The target is a DUF2384 domain-containing protein from Parashewanella spongiae. Its binding site is a mostly helical surface, and the binder is a 115-residue nanobody.

Target sequence: MNLPEANNNESIVGFKAAIKLLSSWDCEEKQIKNILNLDELSFKKFKMSPENALLNNEQLLRVSYLLNIHSALRTVFENPDNVVGFMSMKNNNEFFNGHAPIEILETGKLEDFKNVVDQIDRLILV

Starting nanobody sequence: QVQLQESGGGLVQAGGSLRLSCAVSGIIFSITNMYWYRQAPGKQRELVAIILSDDDTLYADSAKGRFTISRDNTKNTVYLQMDNLKPEDTAVYYCNADLGQPNYWGQGTQVTVSS

A model of the two together, with the target as the first chain:
């Protein structure tokens, strides 16, 4: 079943938000495409003309997880550079298993986004 | 559990202003991104504005220049100031805490803008 057409403006605003956030994490374009699950043509089209962005529900859910990751990390880190450091540093926690959080998002499935969010939320409690 | 409750809607003439509020409980508001949506009769829900936990904001084109989203973490409340209202702004306005995901929606508040 096709995703609803209803959310053109949600796609536009969501894409802009995701680009702003991922750029603030110093992500390269290749990483951004992989994290958002966008093919090369769609990514270039949306970046040149964000008003034409169309994201499916799975891609919008990825944006939601990214915004939640940012918010959680900002409760721990007042300095945004420390958010970037956390996302890019290899992590020996059992879930991260020597990978940086950004690597898991970049090559992971939607389920891995949820799991990264859950692991970061646990850090707030410690 | 998590509760979001909108208020401040009503009937207003075109060109007028309204300020909507959304009181939030059951979550840690200071780390929660907040979103305003609206849904006009017979239309699909549309995202109006985003405010992040660090107060950064984004607006849909239809809202830019007329609507202002803000938050007060001491009151666990997000606001939508709507100025220069037009009949096409007539809708039920909803706050949301997870970018349109099924959880964490308020009941909505009706805004009606007459010509």
């Amino acid at each position: 079943m096709n995703l609803p057409e209803a959310n053109n403006n949600e796609s536009i605003v969501g894409f802009k938000a995701a680009i702003k956030l991922l750029s603030s994490w110093d992500c390269e374009e290749k990483q951004i495409k992989n994290i958002l699950n966008l093919d090369e043509l769609s990514f270039k089209k949306f970046k040149m003309s964000p008003e034409n962005a169309l994201l499916n529900n799975e891609q919008l859910l990825r944006v939601s997880y990214l915004l939640n990751i940012h918010s959680a990390l900002r409760t721990v880190f007042e300095n945004p550079d420390n958010v970037v450091g956390f996302m890019s540093m290899k992590n020996n926690n059992e879930f991260f298993n020597g990978h940086a959080p950004i690597e898991i998002l970049e090559t992971g499935k939607l389920e891995d986004f949820k799991n990264v969010v859950d692991q970061i939320d646990r850090l707030i409690l410690v | 559990q998590v509760q979001l409750q909108e208020s401040g809607g009503g009937l207003v003439q075109a060109g007028g202003s309204l300020r909507l509020s959304c009181a939030v409980s059951g979550i840690i508001f200071s780390i929660t991104n907040m979103y305003w949506y609206r849904q006009a009769p017979g239309k699909q829900r549309e995202l109006v504005a985003i405010i992040l936990s660090d107060d950064d904001t984004l607006y849909a084109d239809s809202a830019k220049g007329r609507f202002t989203i803000s938050r007060d973490n001491t009151k666990n409340t997000v606001y939508l100031q709507m100025d220069n209202l037009k009949p096409e702004d007539t809708a039920v306005y909803y706050c949301n805490a997870d970018l349109g995901q099924p959880n964490y929606w308020g009941q909505g508040t009706q805004v009606t803008v007459s010509s």

Each chain is numbered sequentially, without an antibody numbering scheme. The site draws mainly on two stretches of the target, Asn7 to Leu21 and Asn57 to Thr75. All structures and binding effects described here are computed, and none is measured. Each trial mutates the parent sequence, meaning the best design so far, and is compared with it.

## Trial 1

Q: Is predicted binding up, down or flat after Y35D and L99F?

A: Down. In the parent sequence, CDR1 Tyr35 rests against target Leu67, and CDR3 Leu99 against target Val63 and Ser64. The variant has no reliable pose. A charge beside Leu67 may be costly, but the two mutations cannot be separated here.

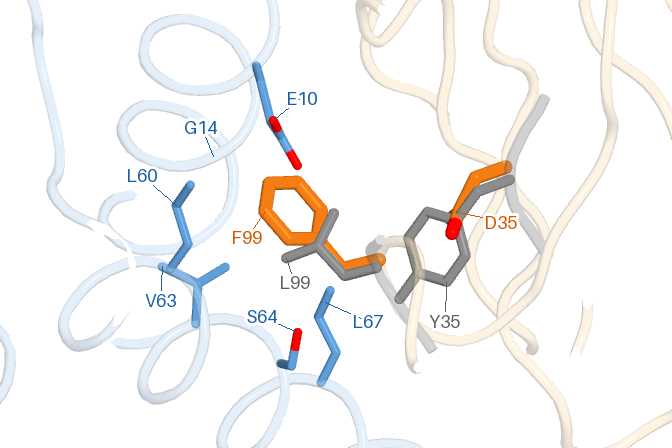
Y35D and L99F near target Val63, Ser64 and Leu67, with old side chains gray, new ones orange and target residues blue. Each close-up shows one of several predicted models, with close polar atoms joined by dashes; some don't hold up in repeat predictions, and the text doesn't count them.

## Trial 2

Q: Do I31L and L52Q affect how the nanobody binds?

A: They seem to: predicted binding weakens. CDR1 Ile31 originally touches target Thr75, and CDR2 Leu52 touches target Leu67. Reshaping one side chain and making the other polar may loosen this packing, though the new contacts are uncertain.

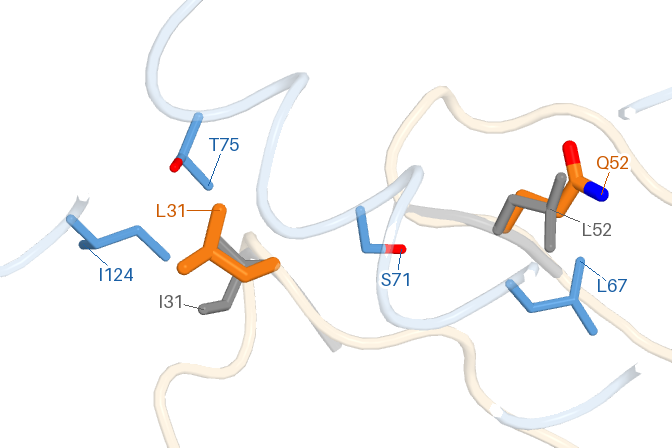
I31L and L52Q overlaid on the parent pose, near target Leu67 and Thr75.

## Trial 3

Q: Does S53V disrupt association with the target?

A: No, modelled association is about the same. In CDR2, Ser53 hydrogen-bonds to target Ser71, whereas valine packs against it. The exchange appears roughly even, and the parent sequence stays.

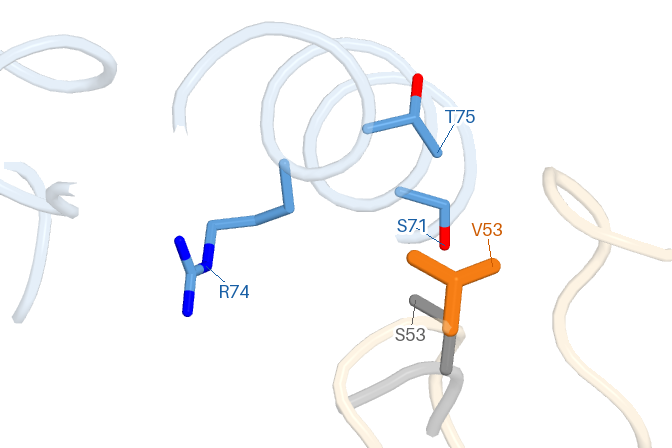
S53V beside target Ser71, Arg74 and Thr75.

## Trial 4

Q: How does the I31T and N33D variant compare with the parent sequence?

A: It is predicted to underperform. In the parent's CDR1, Ile31 meets target Thr75, while Asn33 hydrogen-bonds to target Ser71 and the Leu67 backbone. The variant cannot be placed confidently, and either mutation could be responsible.

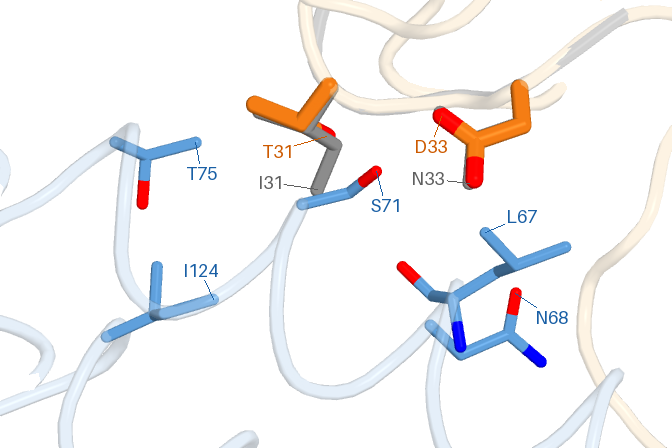
I31T and N33D overlaid on the parent pose, near target Leu67, Ser71 and Thr75.

## Trial 5

Q: Does N33D alone make the nanobody stick better?

A: No, predicted binding is worse. No dependable pose emerges, but chemistry suggests a reason. Binder Asn33 can donate a hydrogen bond to the backbone carbonyl of target Leu67. Aspartate has a similar shape, yet lacks that donor and adds a negative charge.

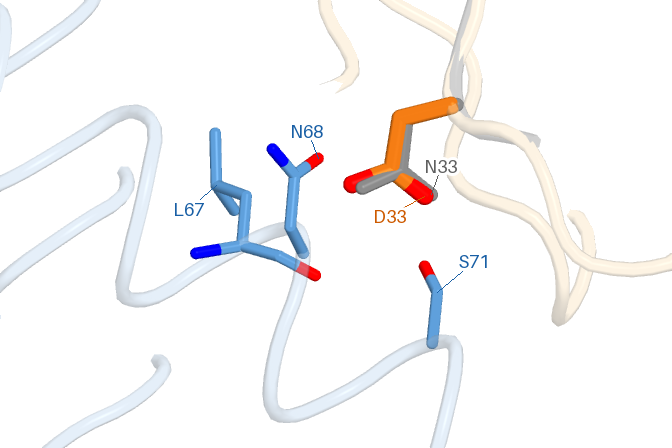
N33D overlaid on the parent pose, near target Leu67, Asn68 and Ser71.

## Trial 6

Q: What is the net effect of L99N?

A: A net loss in predicted binding. Binder Leu99 lies against target Val63 and Ser64. Where asparagine would sit is unclear, but a polar amide is probably a poor substitute for nonpolar packing here.

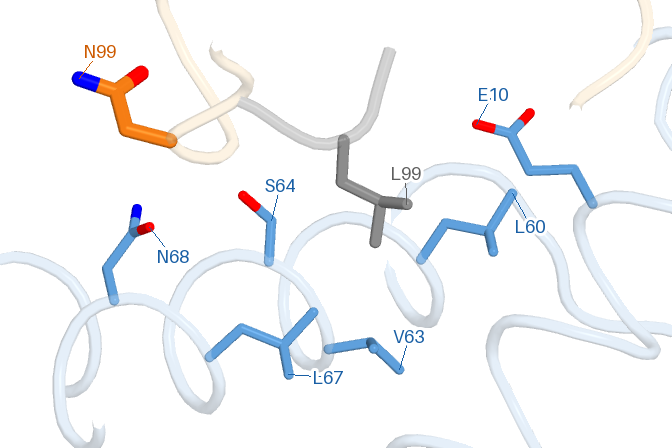
L99N overlaid on the parent pose, near target Val63 and Ser64.

## Trial 7

Q: Is predicted binding up, down or flat after L99F and G100I?

A: Up, and both mutations enter the parent sequence. Binder Phe99 keeps leucine's contacts with target Val63 and Ser64 and also reaches Glu10, Gly14, Leu60 and Leu67. Binder Gly100 only grazes target Glu10, whereas Ile100 packs against Glu10 and Leu60.

Elsewhere, binder Glu46 and Ala60 gain contacts with target Asn9, and binder Asp56 packs against target Lys20. Binder Tyr37 lets go of target Glu10, and binder Ser53 loses its hydrogen bond to target Ser71. Fuller packing by CDR3 plausibly outweighs these losses, though this trial isolates neither mutation.

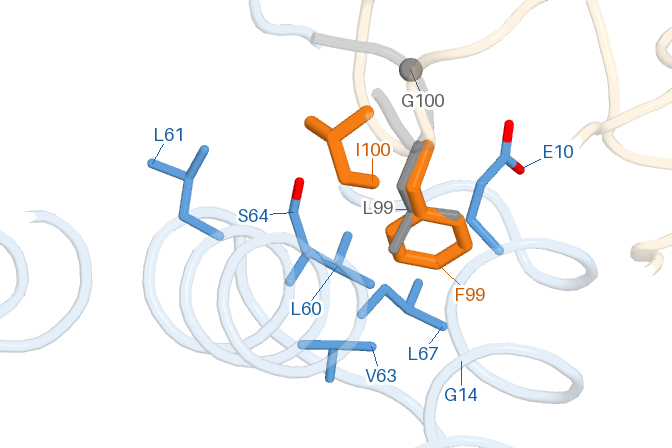
L99F and G100I among target Glu10, Gly14, Leu60, Val63, Ser64 and Leu67.

## Trial 8

Q: Do L58D and I100L affect how the nanobody binds?

A: They seem to: predicted binding weakens sharply. In the parent sequence, CDR2 Leu58 covers target Ala17, and CDR3 Ile100 meets target Glu10 and Leu60. The variant's pose is unresolved. A carboxylate facing Ala17 could be the problem, as could altered branching at binder position 100.

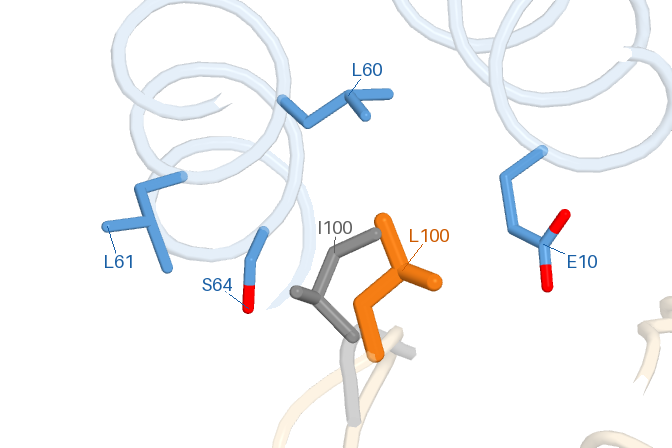
I100L near target Glu10 and Leu60.

## Trial 9

Q: Does I50M disrupt association with the target?

A: No, modelled association improves, and the mutation is carried forward. CDR2 Ile50 touches target Val13, while Met50 keeps that contact and extends to Ala17 and Leu67. The longer, flexible side chain appears to bridge nonpolar residues from both stretches of the site.

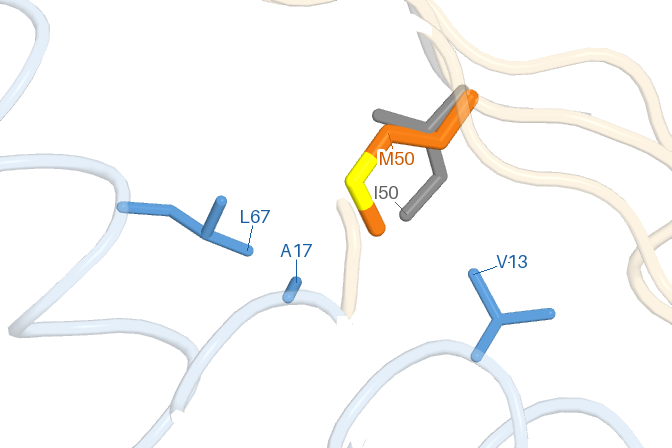
I50M with target Val13, Ala17 and Leu67.

## Trial 10

Q: How does the D56Y variant compare with the parent sequence?

A: It is predicted to roughly match it, and is not kept. CDR2 Asp56 both packs against target Lys20 and forms a salt bridge with it, while tyrosine retains only the packing. Binder Asp54 takes up a salt bridge with Lys20, which may compensate.

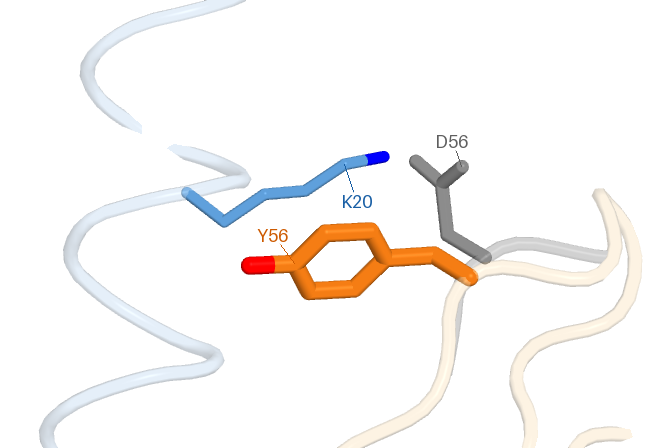
D56Y beside target Lys20.

## Trial 11

Q: Does F99T make the nanobody stick better?

A: No, predicted binding is far worse. Binder Phe99 spans a patch running from target Glu10 and Gly14 across to Leu60 and Leu67. Threonine yields no trustworthy pose and is probably too small and polar to replace the ring.

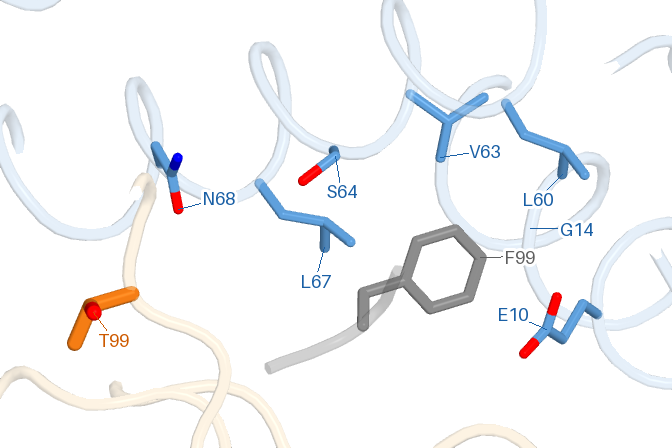
F99T overlaid on the parent pose, near target Glu10, Gly14, Leu60 and Leu67.

## Trial 12

Q: What is the net effect of L52P with D56S?

A: A large net loss in predicted binding. Binder Leu52 now only brushes target Leu21, Leu67 and His70, while binder Asp56 pairs with target Lys20. The new contacts are uncertain. Since tyrosine is tolerated at position 56, distortion of CDR2 by proline is a reasonable suspicion, but serine's share is unknown.

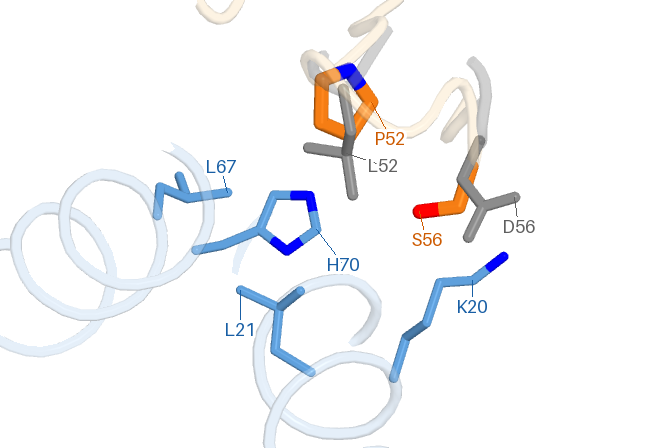
L52P and D56S overlaid on the parent pose, near target Lys20, Leu21, Leu67 and His70.

## Trial 13

Q: Is predicted binding up, down or flat after S53V and Y59V?

A: Up, and both CDR2 mutations join the parent sequence. At this stage binder Ser53 rests against target Arg74, and valine adds contact with Ser71. Neighbouring Asp54 gains a hydrogen bond to target His70 and a salt bridge with Arg74. Binder Tyr59 skims target Val13 and Lys16, and Val59 skims only Val13.

The loop may be seated better. Because S53V alone is neutral in trial 3, the gain could depend on Y59V, on the pair, or on the mutations adopted since.

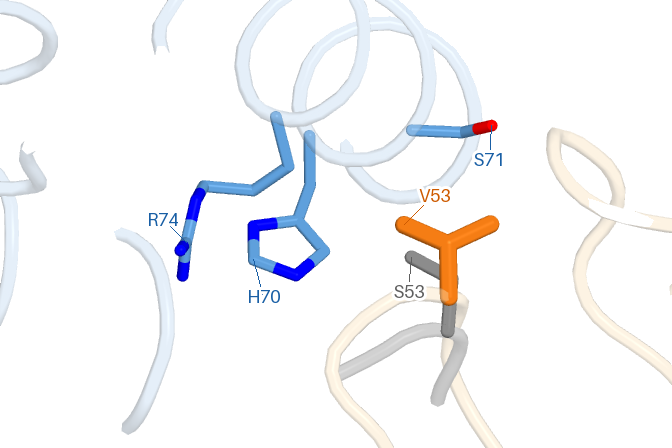
S53V with target His70, Ser71 and Arg74.

## Trial 14

Q: Do I31V and F99Y affect how the nanobody binds?

A: They seem to: predicted binding weakens. Binder Val31 preserves isoleucine's backbone hydrogen bond to target Ser71 and its contact with Thr75. Binder Tyr99 hydrogen-bonds to the target's Glu10 backbone but gives up packing against Glu10, Gly14 and Leu60. This suggests that the hydroxyl fits poorly, although I31V may also contribute.

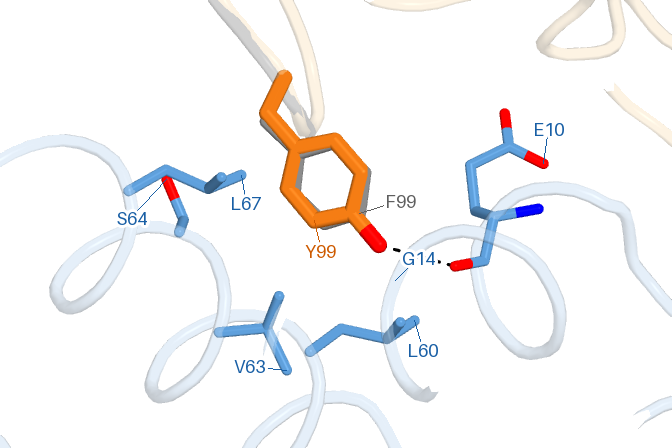
F99Y among target Glu10, Gly14, Leu60 and Val63.

## Trial 15

Q: Does F99L disrupt association with the target?

A: Yes, modelled association is severely disrupted. Restoring the starting leucine leaves no convincing pose in place of the ring's broad contact. With binder Ile100 still present, this isolates the value of Phe99: nonpolar character alone seems insufficient without the ring's size and shape.

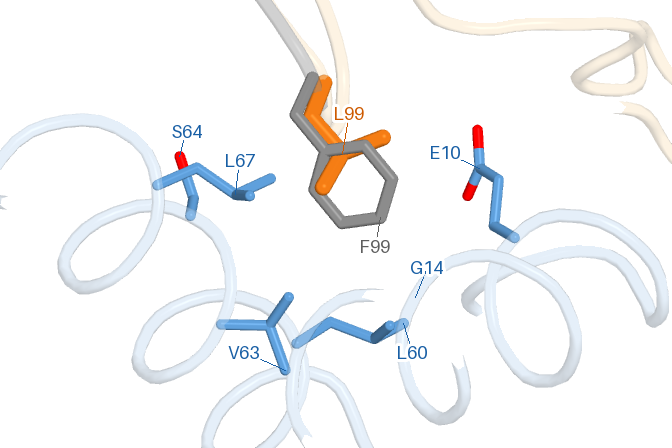
F99L near target Gly14, Leu60, Val63 and Leu67.

## Trial 16

Q: How does the V53G variant compare with the parent sequence?

A: It is predicted to underperform by a wide margin. Binder Val53 sits against target Ser71 and Arg74, whereas glycine makes no lasting contact. Unlike serine or valine, it offers no side chain, and it may also make CDR2 too flexible.

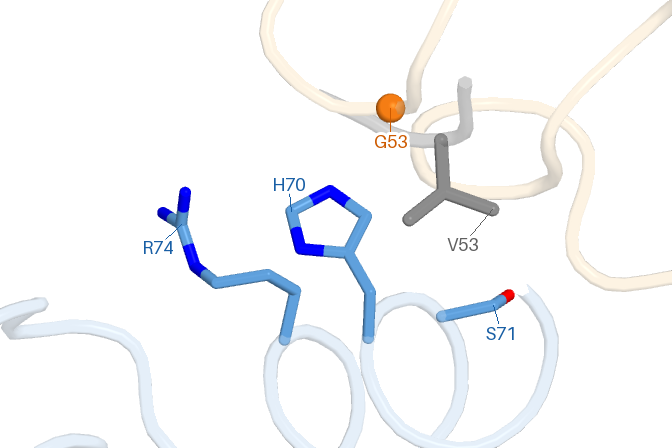
V53G near target His70, Ser71 and Arg74.

## Trial 17

Q: Does T32V make the nanobody stick better?

A: No, predicted binding is far worse. Either residue at this CDR1 position makes only glancing contact with target Ser71. Binder Met50 loses its contact with target Leu67, while binder Tyr37 gains one with target Glu10 and the Phe99 backbone hydrogen-bonds to target Ser64. These shifts do not explain so large a loss.

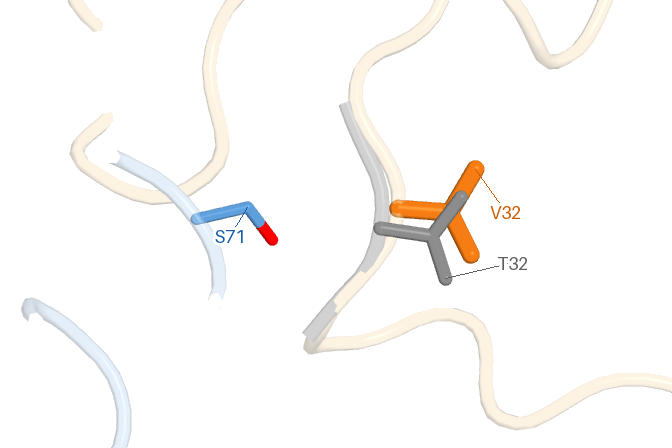
T32V beside target Ser71.

## Trial 18

Q: What is the net effect of F99Y with I100R?

A: A large net loss in predicted binding. In the parent sequence, Phe99 and Ile100 both lie against target Leu60, but the variant has no credible placement. Adding a hydroxyl and a bulky charged group probably suits this nonpolar contact poorly, though neither is tested alone.

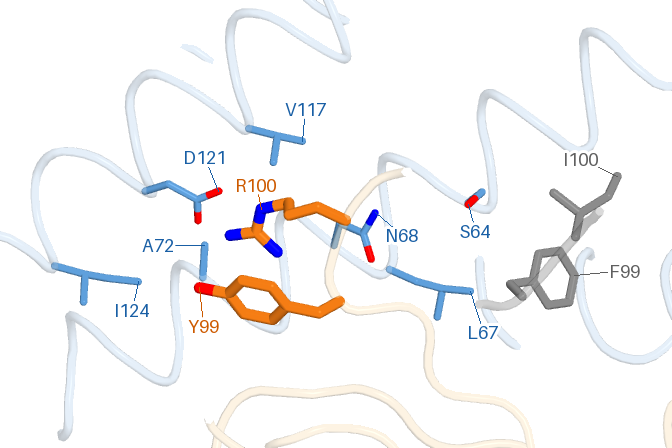
F99Y and I100R overlaid on the parent pose, with target Ser64, Leu67, Asn68 and Asp121.

## What the target wants

The best design is the one from trial 13, carrying I50M, S53V, Y59V, L99F and G100I. It is predicted to bind far better than the starting nanobody, and its interface is modelled with moderate confidence.

Final nanobody sequence: QVQLQESGGGLVQAGGSLRLSCAVSGIIFSITNMYWYRQAPGKQRELVAMILVDDDTLVADSAKGRFTISRDNTKNTVYLQMDNLKPEDTAVYYCNADFIQPNYWGQGTQVTVSS

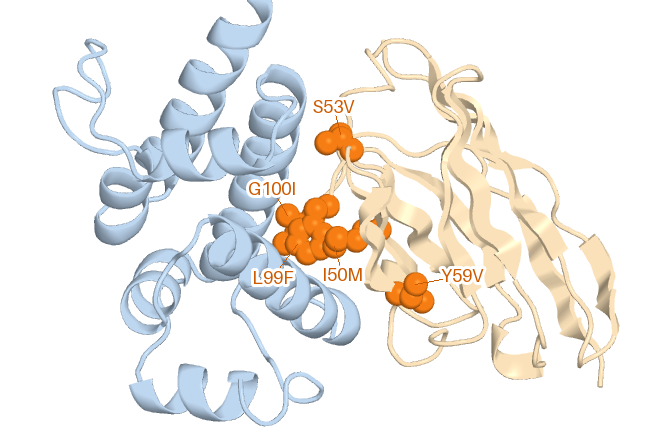
The final complex, with the target pale blue, the binder pale orange and side chains that differ from the start as orange spheres.

The predictions favor well-fitted nonpolar side chains at the centre of the interface. Binder position 99 does best with phenylalanine, which spans target Glu10, Gly14, Leu60, Val63, Ser64 and Leu67, with binder Ile100 alongside. Methionine at binder position 50 links target Val13, Ala17 and Leu67. Binder position 53 needs a side chain, with valine fitting against target Ser71 and Arg74.

Among the polar contacts, the predictions favor keeping binder Asn33 as a donor to the target's Leu67 backbone. Binder Asp54 and Asp56 pair with target Arg74 and Lys20, respectively, although position 56 also accepts tyrosine. Binder Thr32 is favored over valine despite its slight contact.

In the binder, the predictions argue against smaller or polar residues at 99, aspartate at 33 and glycine at 53. Charges at 35, 58 or 100, proline or glutamine at 52, tyrosine at 99 and replacements for Ile31 also look risky, but that evidence comes only from paired mutations.